Mutating a nanobody against a TlpA family reductase

The target is a TlpA family protein disulfide reductase from Leifsonia.

Target sequence: MPNNKPALFYFFTASCSSCVTGAKSVGAGVAKAGSGVQAVAVDLDPGEPVNIINGFMQDVGNPPLSVVRDDGTLLKRFNVDALGLTMVLDRAGRVVYRGVDPSAAQTAQAIAAAGS

Starting nanobody, numbered sequentially along the chain: QVQLQESGGGLVQPGGSLRLSCAASGSSFIIINMGWYRQVPGKERELVATIYGNGKTYFADSARGRFTISRGNAKNTVYLQMNNLKPEDTAVYYCWSLYKGGLISQTWGQGTQVTVSS

Co-folded model of the target and the binder:
């Protein structure tokens, strides 16, 4: 969660083929923002093995997101309705962006807006 | 809301076989993933096997080579075939699913006991 910074959540599974493109784009946007965001890729399948998750992350270019497996808490909290959903929260935890498969530019813009 | 119903557990001798079934029911849903976890009392649930929406499968190391997972054609049912069972396979086996019915949600079955004992 935010630690005096905006937060970004990207919701995926390692078996989601459309998530390959989305994770690359979100990852590029997070990279542009640098240390100004705490970015987390949330795997919605808590049983996906680490080696499968690592393979996915390598395939998408090892973007600068920390990976967590969700126990259902974030799934419920954010009313996740699609794989590839991306959310950006400001330092107060308010949602300033919600969209599926944003571009790198959209991602970077959302992070900048959440930090101002 | 998706409900999962497991069946097929029971008592079996070491080296024996069991076939577990899990049927998903509900209205207006699409299964994304289904799988089997197991739990020994006092320990956390652990993954046994998963079948993904694209048909790919995964097995925990403890299950690899002994267990297979499959889906019923046009059904929301998965099967876990467990062969060459060992006492350490004794556990409650839970079916689990990630599904979409508007929102993405997960659900668990009630569990079925598998006991491997001579």
């Amino acid at each position: 969660m935010p630690n005096n910074k905006p937060a970004l959540f990207y919701f995926f599974t390692a078996s989601c083929s459309s998530c390959v493109t989305g994770a690359k784009s979100v990852g590029a946007g997070v990279a542009k923002a640098g240390s100004g965001v705490q970015a987390v890729a949330v795997d919605l399948d808590p049983g996906e093995p680490v080696n499968i998750i690592n393979g996915f992350m390598q395939d998408v270019g090892n973007p600068p997101l920390s990976v967590v497996r969700d126990d259902g808490t974030l799934l419920k909290r954010f009313n996740v309705d699609a794989l590839g959903l991306t959310m950006v929260l400001d330092r107060a935890g308010r949602v300033v962006y919600r969209g599926v498969d944003p571009s790198a530019a959209q991602t970077a813009q959302a992070i900048a807006a959440a930090g101002s | 809301q998706v409900q999962l119903q497991e069946s097929g557990g029971g008592l079996v001798q070491p080296g024996g076989s069991l076939r577990l079934s899990c049927a998903a029911s509900g209205s207006s849903f699409i299964i994304i993933n289904m799988g089997w976890y197991r739990q020994v009392p006092g320990k956390e649930r652990e993954l046994v096997a998963t079948i993904y929406g694209n048909g790919k499968t995964y097995f925990a190391d403890s299950a690899r080579g002994r267990f297979t997972i499959s889906r019923g054609n046009a059904k929301n049912t998965v099967y876990l075939q467990m062969n060459n069972l060992k006492p350490e396979d004794t556990a409650v086996y839970y079916c689990w699913s990630l599904y979409k019915g508007g929102l993405i949600s997960q659900t668990w079955g009630q569990g079925t006991q598998v006991t491997v004992s001579s």

All structures and binding outcomes here come from computer predictions of the complex, not from measurements.

Round 1. The binder's Tyr58, in CDR2, rests against the target's Pro49 and Ile52. What does Y58M do?

Prediction: Computed binding is about the same, so Tyr58 stays. Methionine keeps both contacts and adds target Glu48, while binder Leu47, Tyr52 and Leu103 each lose a contact. A flexible nonpolar chain seems able to stand in for the ring.

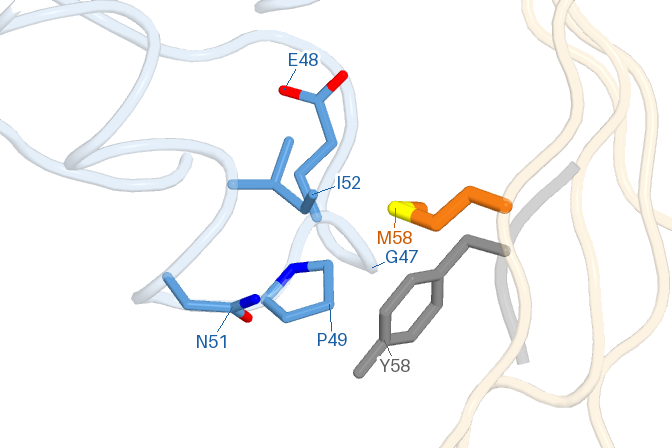
Y58M near target Glu48, Pro49 and Ile52, with the old side chain gray, the new one orange and target residues blue. In every panel, a dashed line is a polar contact in that particular model; some don't hold up in repeat predictions, and the text doesn't count them.

Round 2. In CDR3, the binder's Leu103 lies against target Asn79 and Asp81. How does L103Y fare?

Prediction: It ranks level with the working design and is not kept. Tyrosine meets the same two residues, so there appears to be room for a ring but little to gain from it.

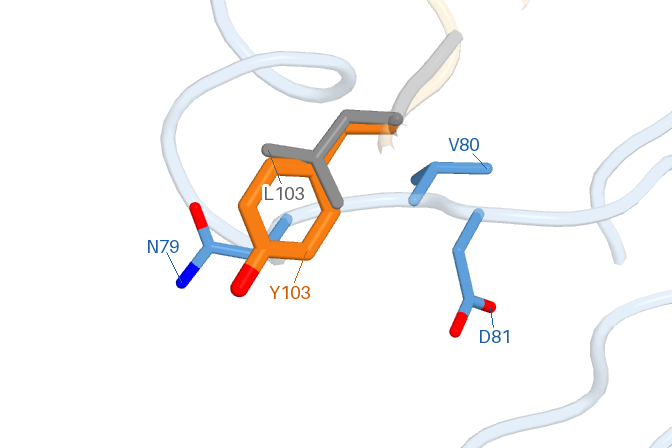
L103Y beside target Asn79, Val80 and Asp81.

Round 3. What happens with L103F, which puts a ring without a hydroxyl in place of the leucine touching target Asn79 and Asp81?

Prediction: The predicted effect is neutral, and leucine remains. Phenylalanine keeps both contacts, and elsewhere binder Asn54 gains a hydrogen bond to the backbone of target Ser15. The hydroxyl evidently matters little at 103.

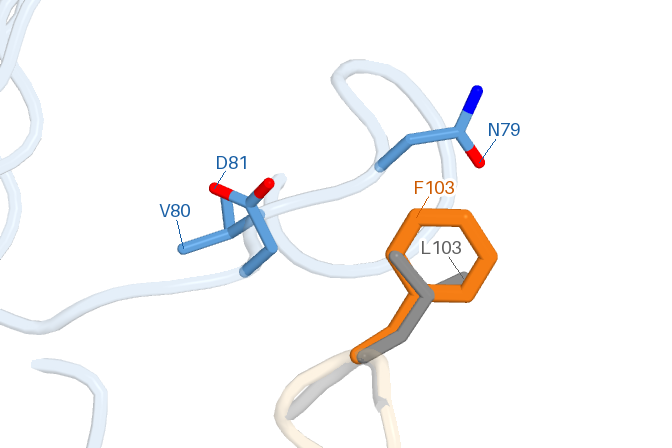
L103F with target Asn79, Val80 and Asp81.

Round 4. The binder's Leu98, also in CDR3, touches target Leu44. What is the effect of L98V?

Prediction: Computed binding goes down, and the mutation is dropped. Valine meets target Asp45 instead, and surrounding contacts rearrange, with binder Gln106 switching its hydrogen bond from the backbone of target Asp71 to that of Leu44. Valine may be too short to fill the space as leucine does.

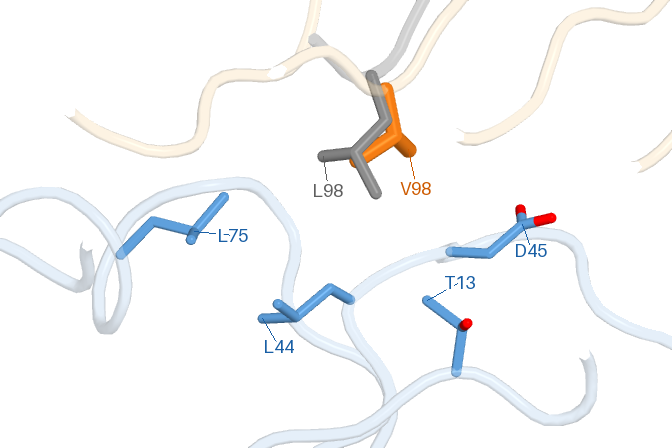
L98V among target Thr13, Leu44, Asp45 and Leu75.

Round 5. Gln106 in the binder's CDR3 hydrogen-bonds to the backbone of target Asp71. Where does Q106Y rank?

Prediction: It ranks about the same and is set aside. Tyrosine hydrogen-bonds to the backbones of target Asp71 and Gly72 and lies against both, as well as Leu75. These extra contacts bring no evident benefit.

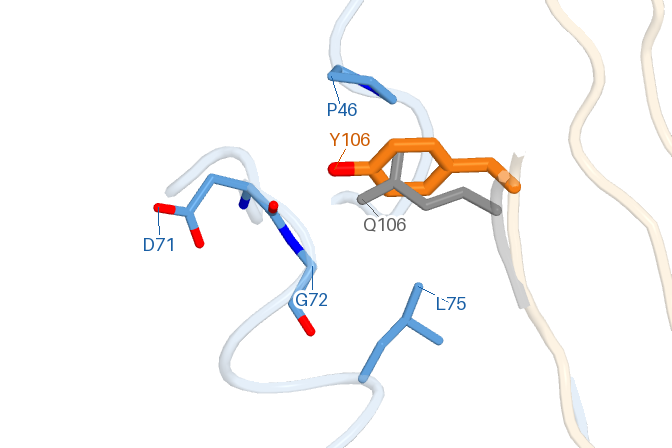
Q106Y near target Pro46, Asp71, Gly72 and Leu75.

Round 6. The binder's Gly102, in CDR3, only grazes target Asp81. What does G102R do?

Prediction: The mutant is predicted to bind more tightly, and G102R enters the working design. Arginine also just brushes Asp81, so the contacts do not explain the gain. Longer-range attraction to this acidic residue, or a less flexible loop, could contribute.

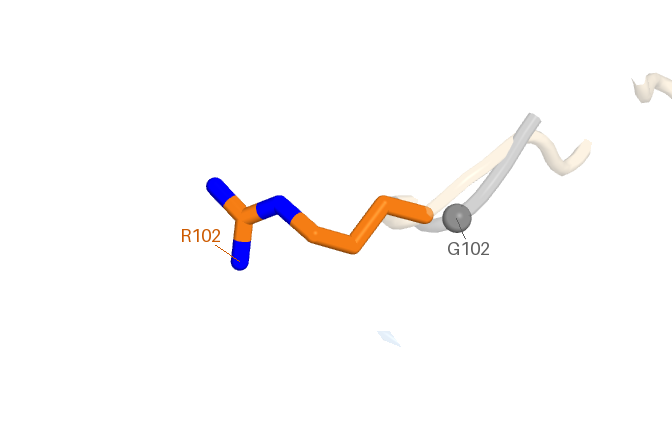
G102R, with no target residue close enough to be drawn.

Round 7. Ile104 in the binder's CDR3 sits among target Leu44, Leu75, Val80, Asp81, Ala82 and Leu83, and its backbone hydrogen-bonds to that of Val80. How does I104Q fare?

Prediction: It ranks far lower and is discarded. The model cannot place this binder reliably, so its contacts are unknown. A polar amide probably suits this largely hydrophobic pocket poorly, since it would shed water and find few partners in return.

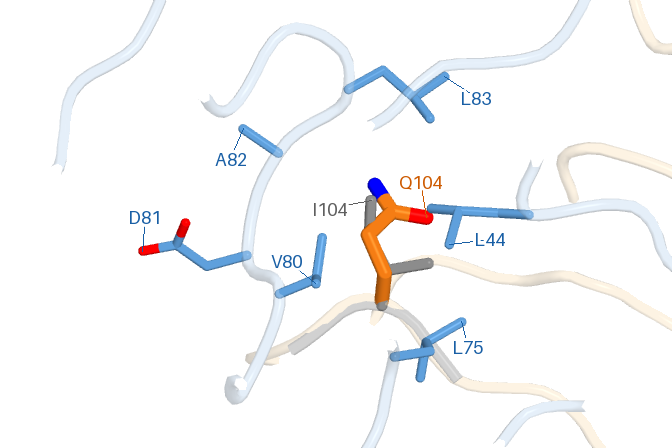
I104Q with target Leu44, Leu75, Val80, Asp81, Ala82 and Leu83.

Round 8. What follows from L103T, at the binder leucine that covers target Asn79 and Asp81?

Prediction: The predicted effect is negative, so Leu103 stays. Threonine keeps Asn79 but loses Asp81. Since leucine and both aromatic residues touch the pair, spanning it seems to take a larger side chain.

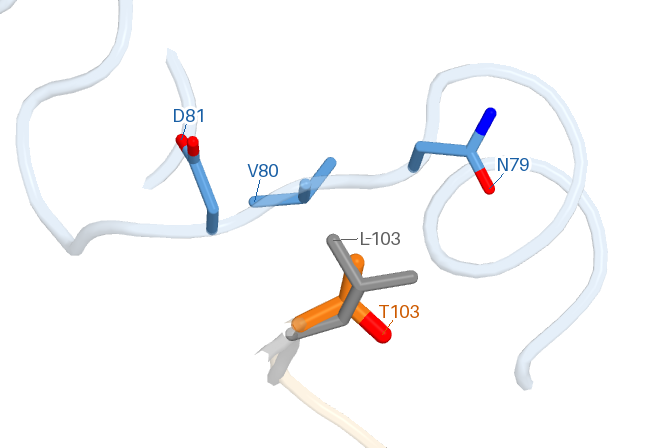
L103T beside target Asn79, Val80 and Asp81.

Round 9. The binder's Ile104 occupies the pocket lined by target Leu44, Leu75 and Val80 through Leu83. What does I104F do?

Prediction: Computed binding falls sharply, and isoleucine is retained. Phenylalanine keeps the backbone bond and most contacts but loses target Leu75, while binder Lys100 loses its hydrogen bond to the backbone of target Asp81. Hydrophobicity alone is apparently not enough, and the broad ring may be the wrong shape.

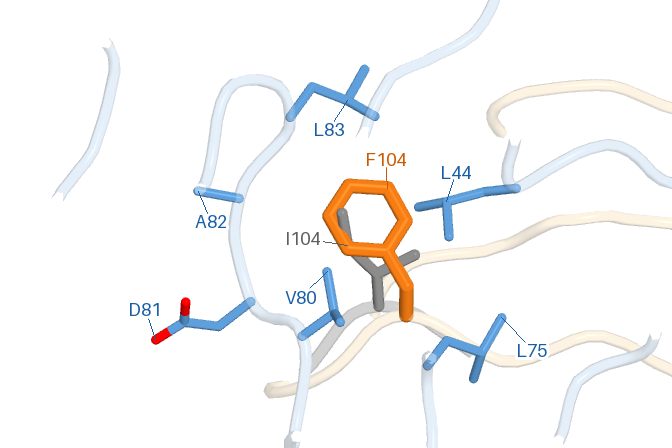
Close-up of I104F and target Leu44, Leu75 and Val80 through Leu83.

Round 10. With binder Ile104 again touching target Leu44, Leu75 and Val80 through Leu83, how does I104M compare?

Prediction: It is predicted to bind more weakly and is not kept, though the loss is smaller than with glutamine or phenylalanine. Methionine preserves the backbone bond and all the packing except that with target Leu44. The pocket seems to prefer isoleucine's compact, branched shape.

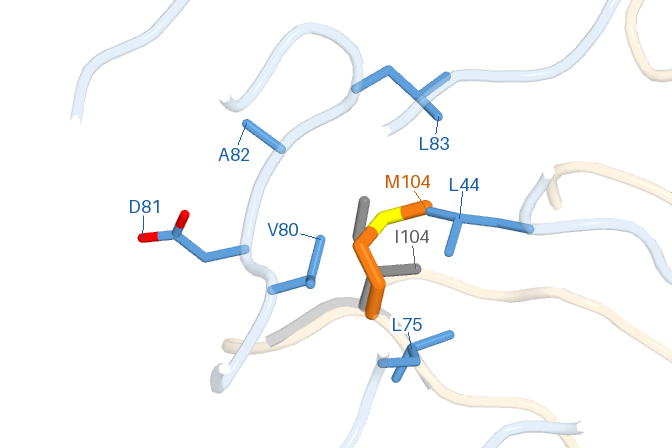
I104M among target Leu44, Leu75 and Val80 through Leu83.

Round 11. Met34, in the binder's CDR1, has no consistent contact with the target. What is the effect of M34E?

Prediction: Computed binding goes up, and M34E joins G102R in the working design. Glutamate makes no lasting contact either, but binder Leu47 now meets target Pro49, and binder Tyr58 meets target Ile52. The effect is presumably indirect. This position usually faces a nanobody's core, so a charge here could carry a cost in folding.

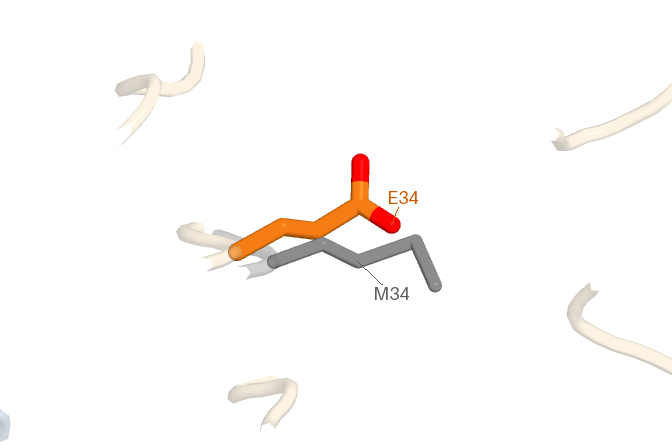
M34E, with no target residue near enough to be shown.

Round 12. The binder's Ser105, in CDR3, makes only glancing contact with target Leu75. Where does S105E rank?

Prediction: Its rank is essentially unchanged, and serine stays. Glutamate is just as marginally in touch with Leu75, which suggests that this side chain points mostly away from the target.

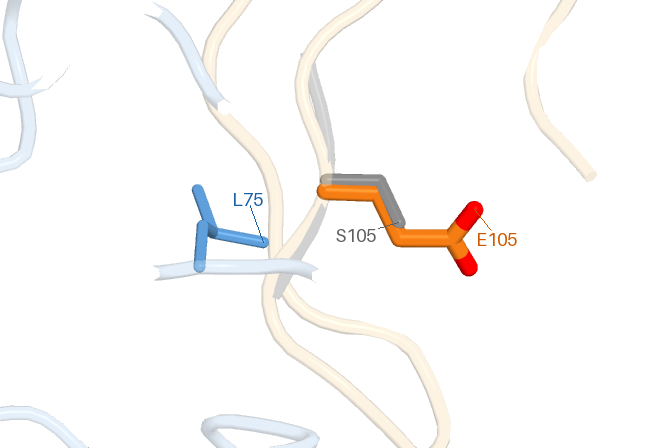
S105E near target Leu75.

Round 13. What does L103G do at the binder leucine resting on target Asn79 and Asp81?

Prediction: It ranks lower and is left behind. Glycine loses Asn79 and merely skims target Val80 and Asp81. As with threonine, too little side chain probably remains to cover this surface.

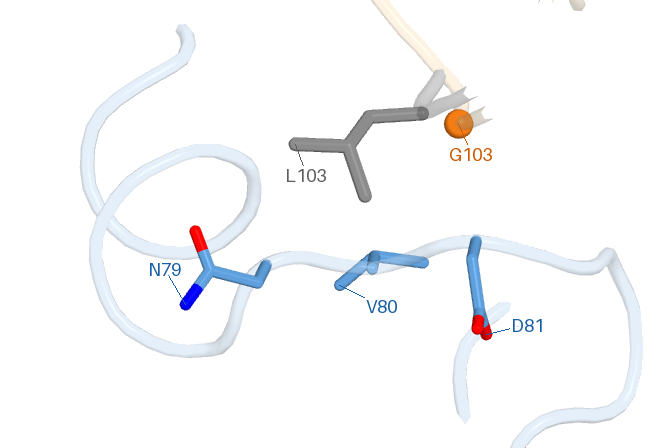
L103G with target Asn79, Val80 and Asp81.

Round 14. The binder's Leu98 lies against target Leu44. How does L98T fare?

Prediction: The predicted effect is strongly negative, so leucine stays. No trustworthy binding arrangement emerges. Threonine is about as short as valine and also polar, which may make it an even poorer neighbor for a leucine.

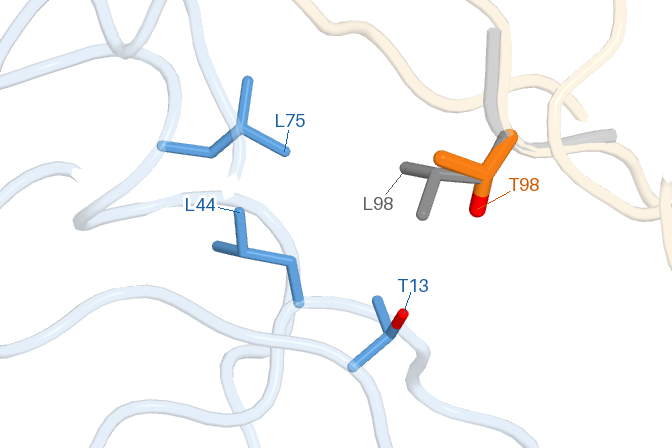
L98T near target Thr13, Leu44 and Leu75.

Round 15. What happens when L98P replaces that same binder leucine next to target Leu44?

Prediction: Computed binding drops steeply, again without a dependable model of the complex, and the mutation is rejected. Proline lacks leucine's reach, and its missing backbone NH may also disrupt the strand leading into the CDR3 loop.

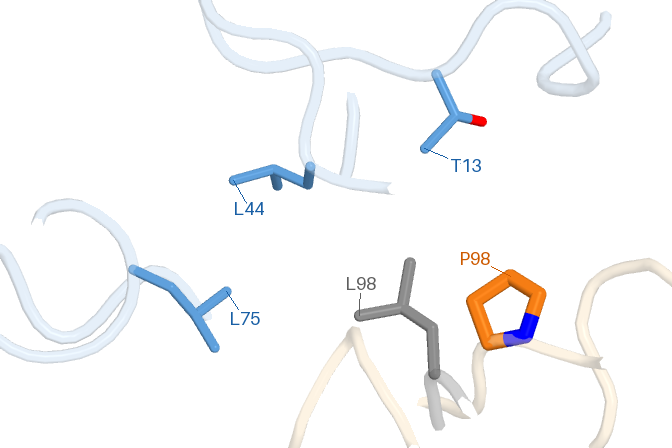
L98P with target Thr13, Leu44 and Leu75.

Round 16. Asn33 in the binder's CDR1 hydrogen-bonds to target Ser15 and Asp45. What does N33E do?

Prediction: The mutant is predicted to bind much more weakly, so asparagine stays. Glutamate touches Asp45 but makes neither hydrogen bond, and its negative charge sits close to both target Asp45 and Glu48. Repulsion in place of hydrogen bonding is the likely cause.

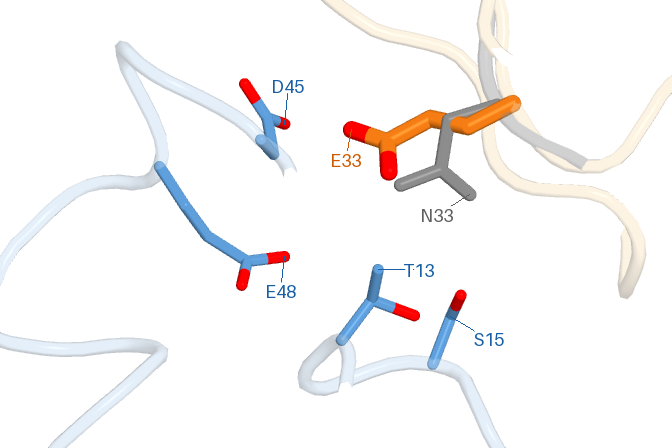
N33E among target Thr13, Ser15, Asp45 and Glu48.

Round 17. The binder's Gln106 still hydrogen-bonds to the backbone of target Asp71. How does Q106L compare?

Prediction: It ranks higher, and Q106L is carried forward. Leucine gives up that bond and settles against target Pro46. Binder Tyr37 also moves onto Pro46, shifting its hydrogen bond from the backbone of target Gly47 to that of Pro46. Binder Asn33 gains packing with target Asp45, while binder Trp96 loses Asp45 and Leu98 loses target Leu44. Better nonpolar cover of the proline ring may outweigh these losses.

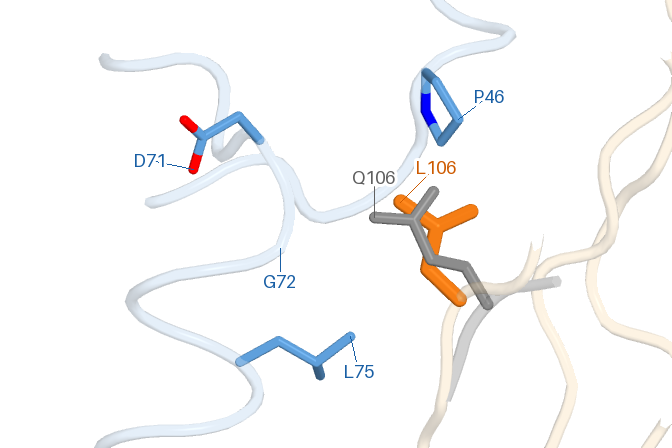
Q106L beside target Pro46, Asp71, Gly72 and Leu75.

Round 18. Binder Leu106 now rests on target Pro46. What is the effect of L106M?

Prediction: Computed binding goes down, and leucine is kept. Methionine touches Pro46 and also target Asp71, Gly72 and Leu75, but binder Tyr37 leaves Pro46 and returns to target Gly47. A snug fit around the proline seems to count for more than wider reach.

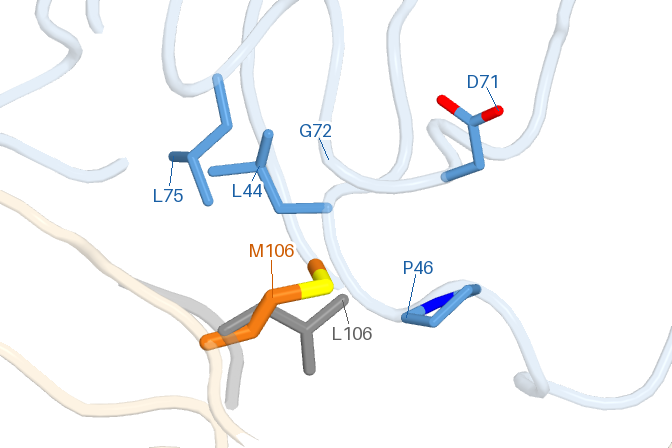
L106M with target Leu44, Pro46, Asp71, Gly72 and Leu75.

The best design overall is M34E+G102R+Q106L, which ranks far higher than the starting nanobody and has a confidently predicted interface.

Final sequence: QVQLQESGGGLVQPGGSLRLSCAASGSSFIIINEGWYRQVPGKERELVATIYGNGKTYFADSARGRFTISRGNAKNTVYLQMNNLKPEDTAVYYCWSLYKGRLISLTWGQGTQVTVSS

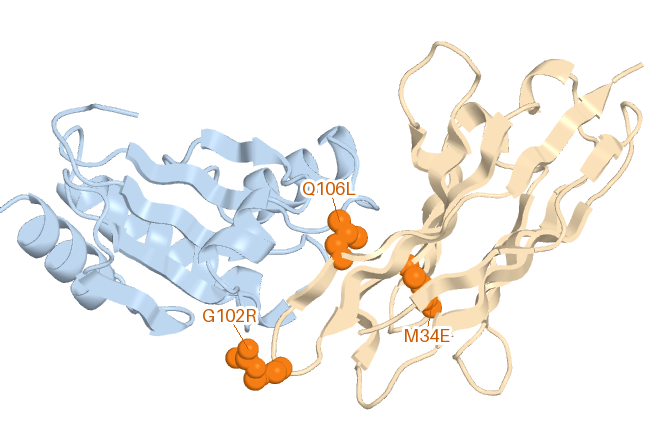
The whole final complex, with the target pale blue, the binder pale orange and the side chains that differ from the start as orange spheres.

What does this target want from a binder? The predictions favor isoleucine at binder position 104, in the hydrophobic pocket around target Leu75, Ala82 and Leu83, with a backbone hydrogen bond to Val80. Beside it, position 103 does best with a large side chain (leucine, tyrosine or phenylalanine) across target Asn79 and Asp81, and binder Lys100 bonds to the backbone of Asp81.

Along the target loop from Leu44 to Pro49, the predictions favor leucine at binder positions 98 and 106. In the final model Leu98 touches target Asp45, while Leu106 gathers around target Pro46 with binder Tyr37, Trp96 and Trp108. Binder Asn33 supplies a neutral hydrogen-bonding partner for Asp45. Arg102 and Glu34 are also favored, for reasons their own contacts do not reveal, and positions 58 and 105 tolerate the one substitution tried at each.

The predictions argue against a negative charge at binder position 33, shorter residues at 98 or 103, and polar, aromatic or unbranched replacements at 104. At 106, they favor close packing on the target's Pro46 over simply touching more residues.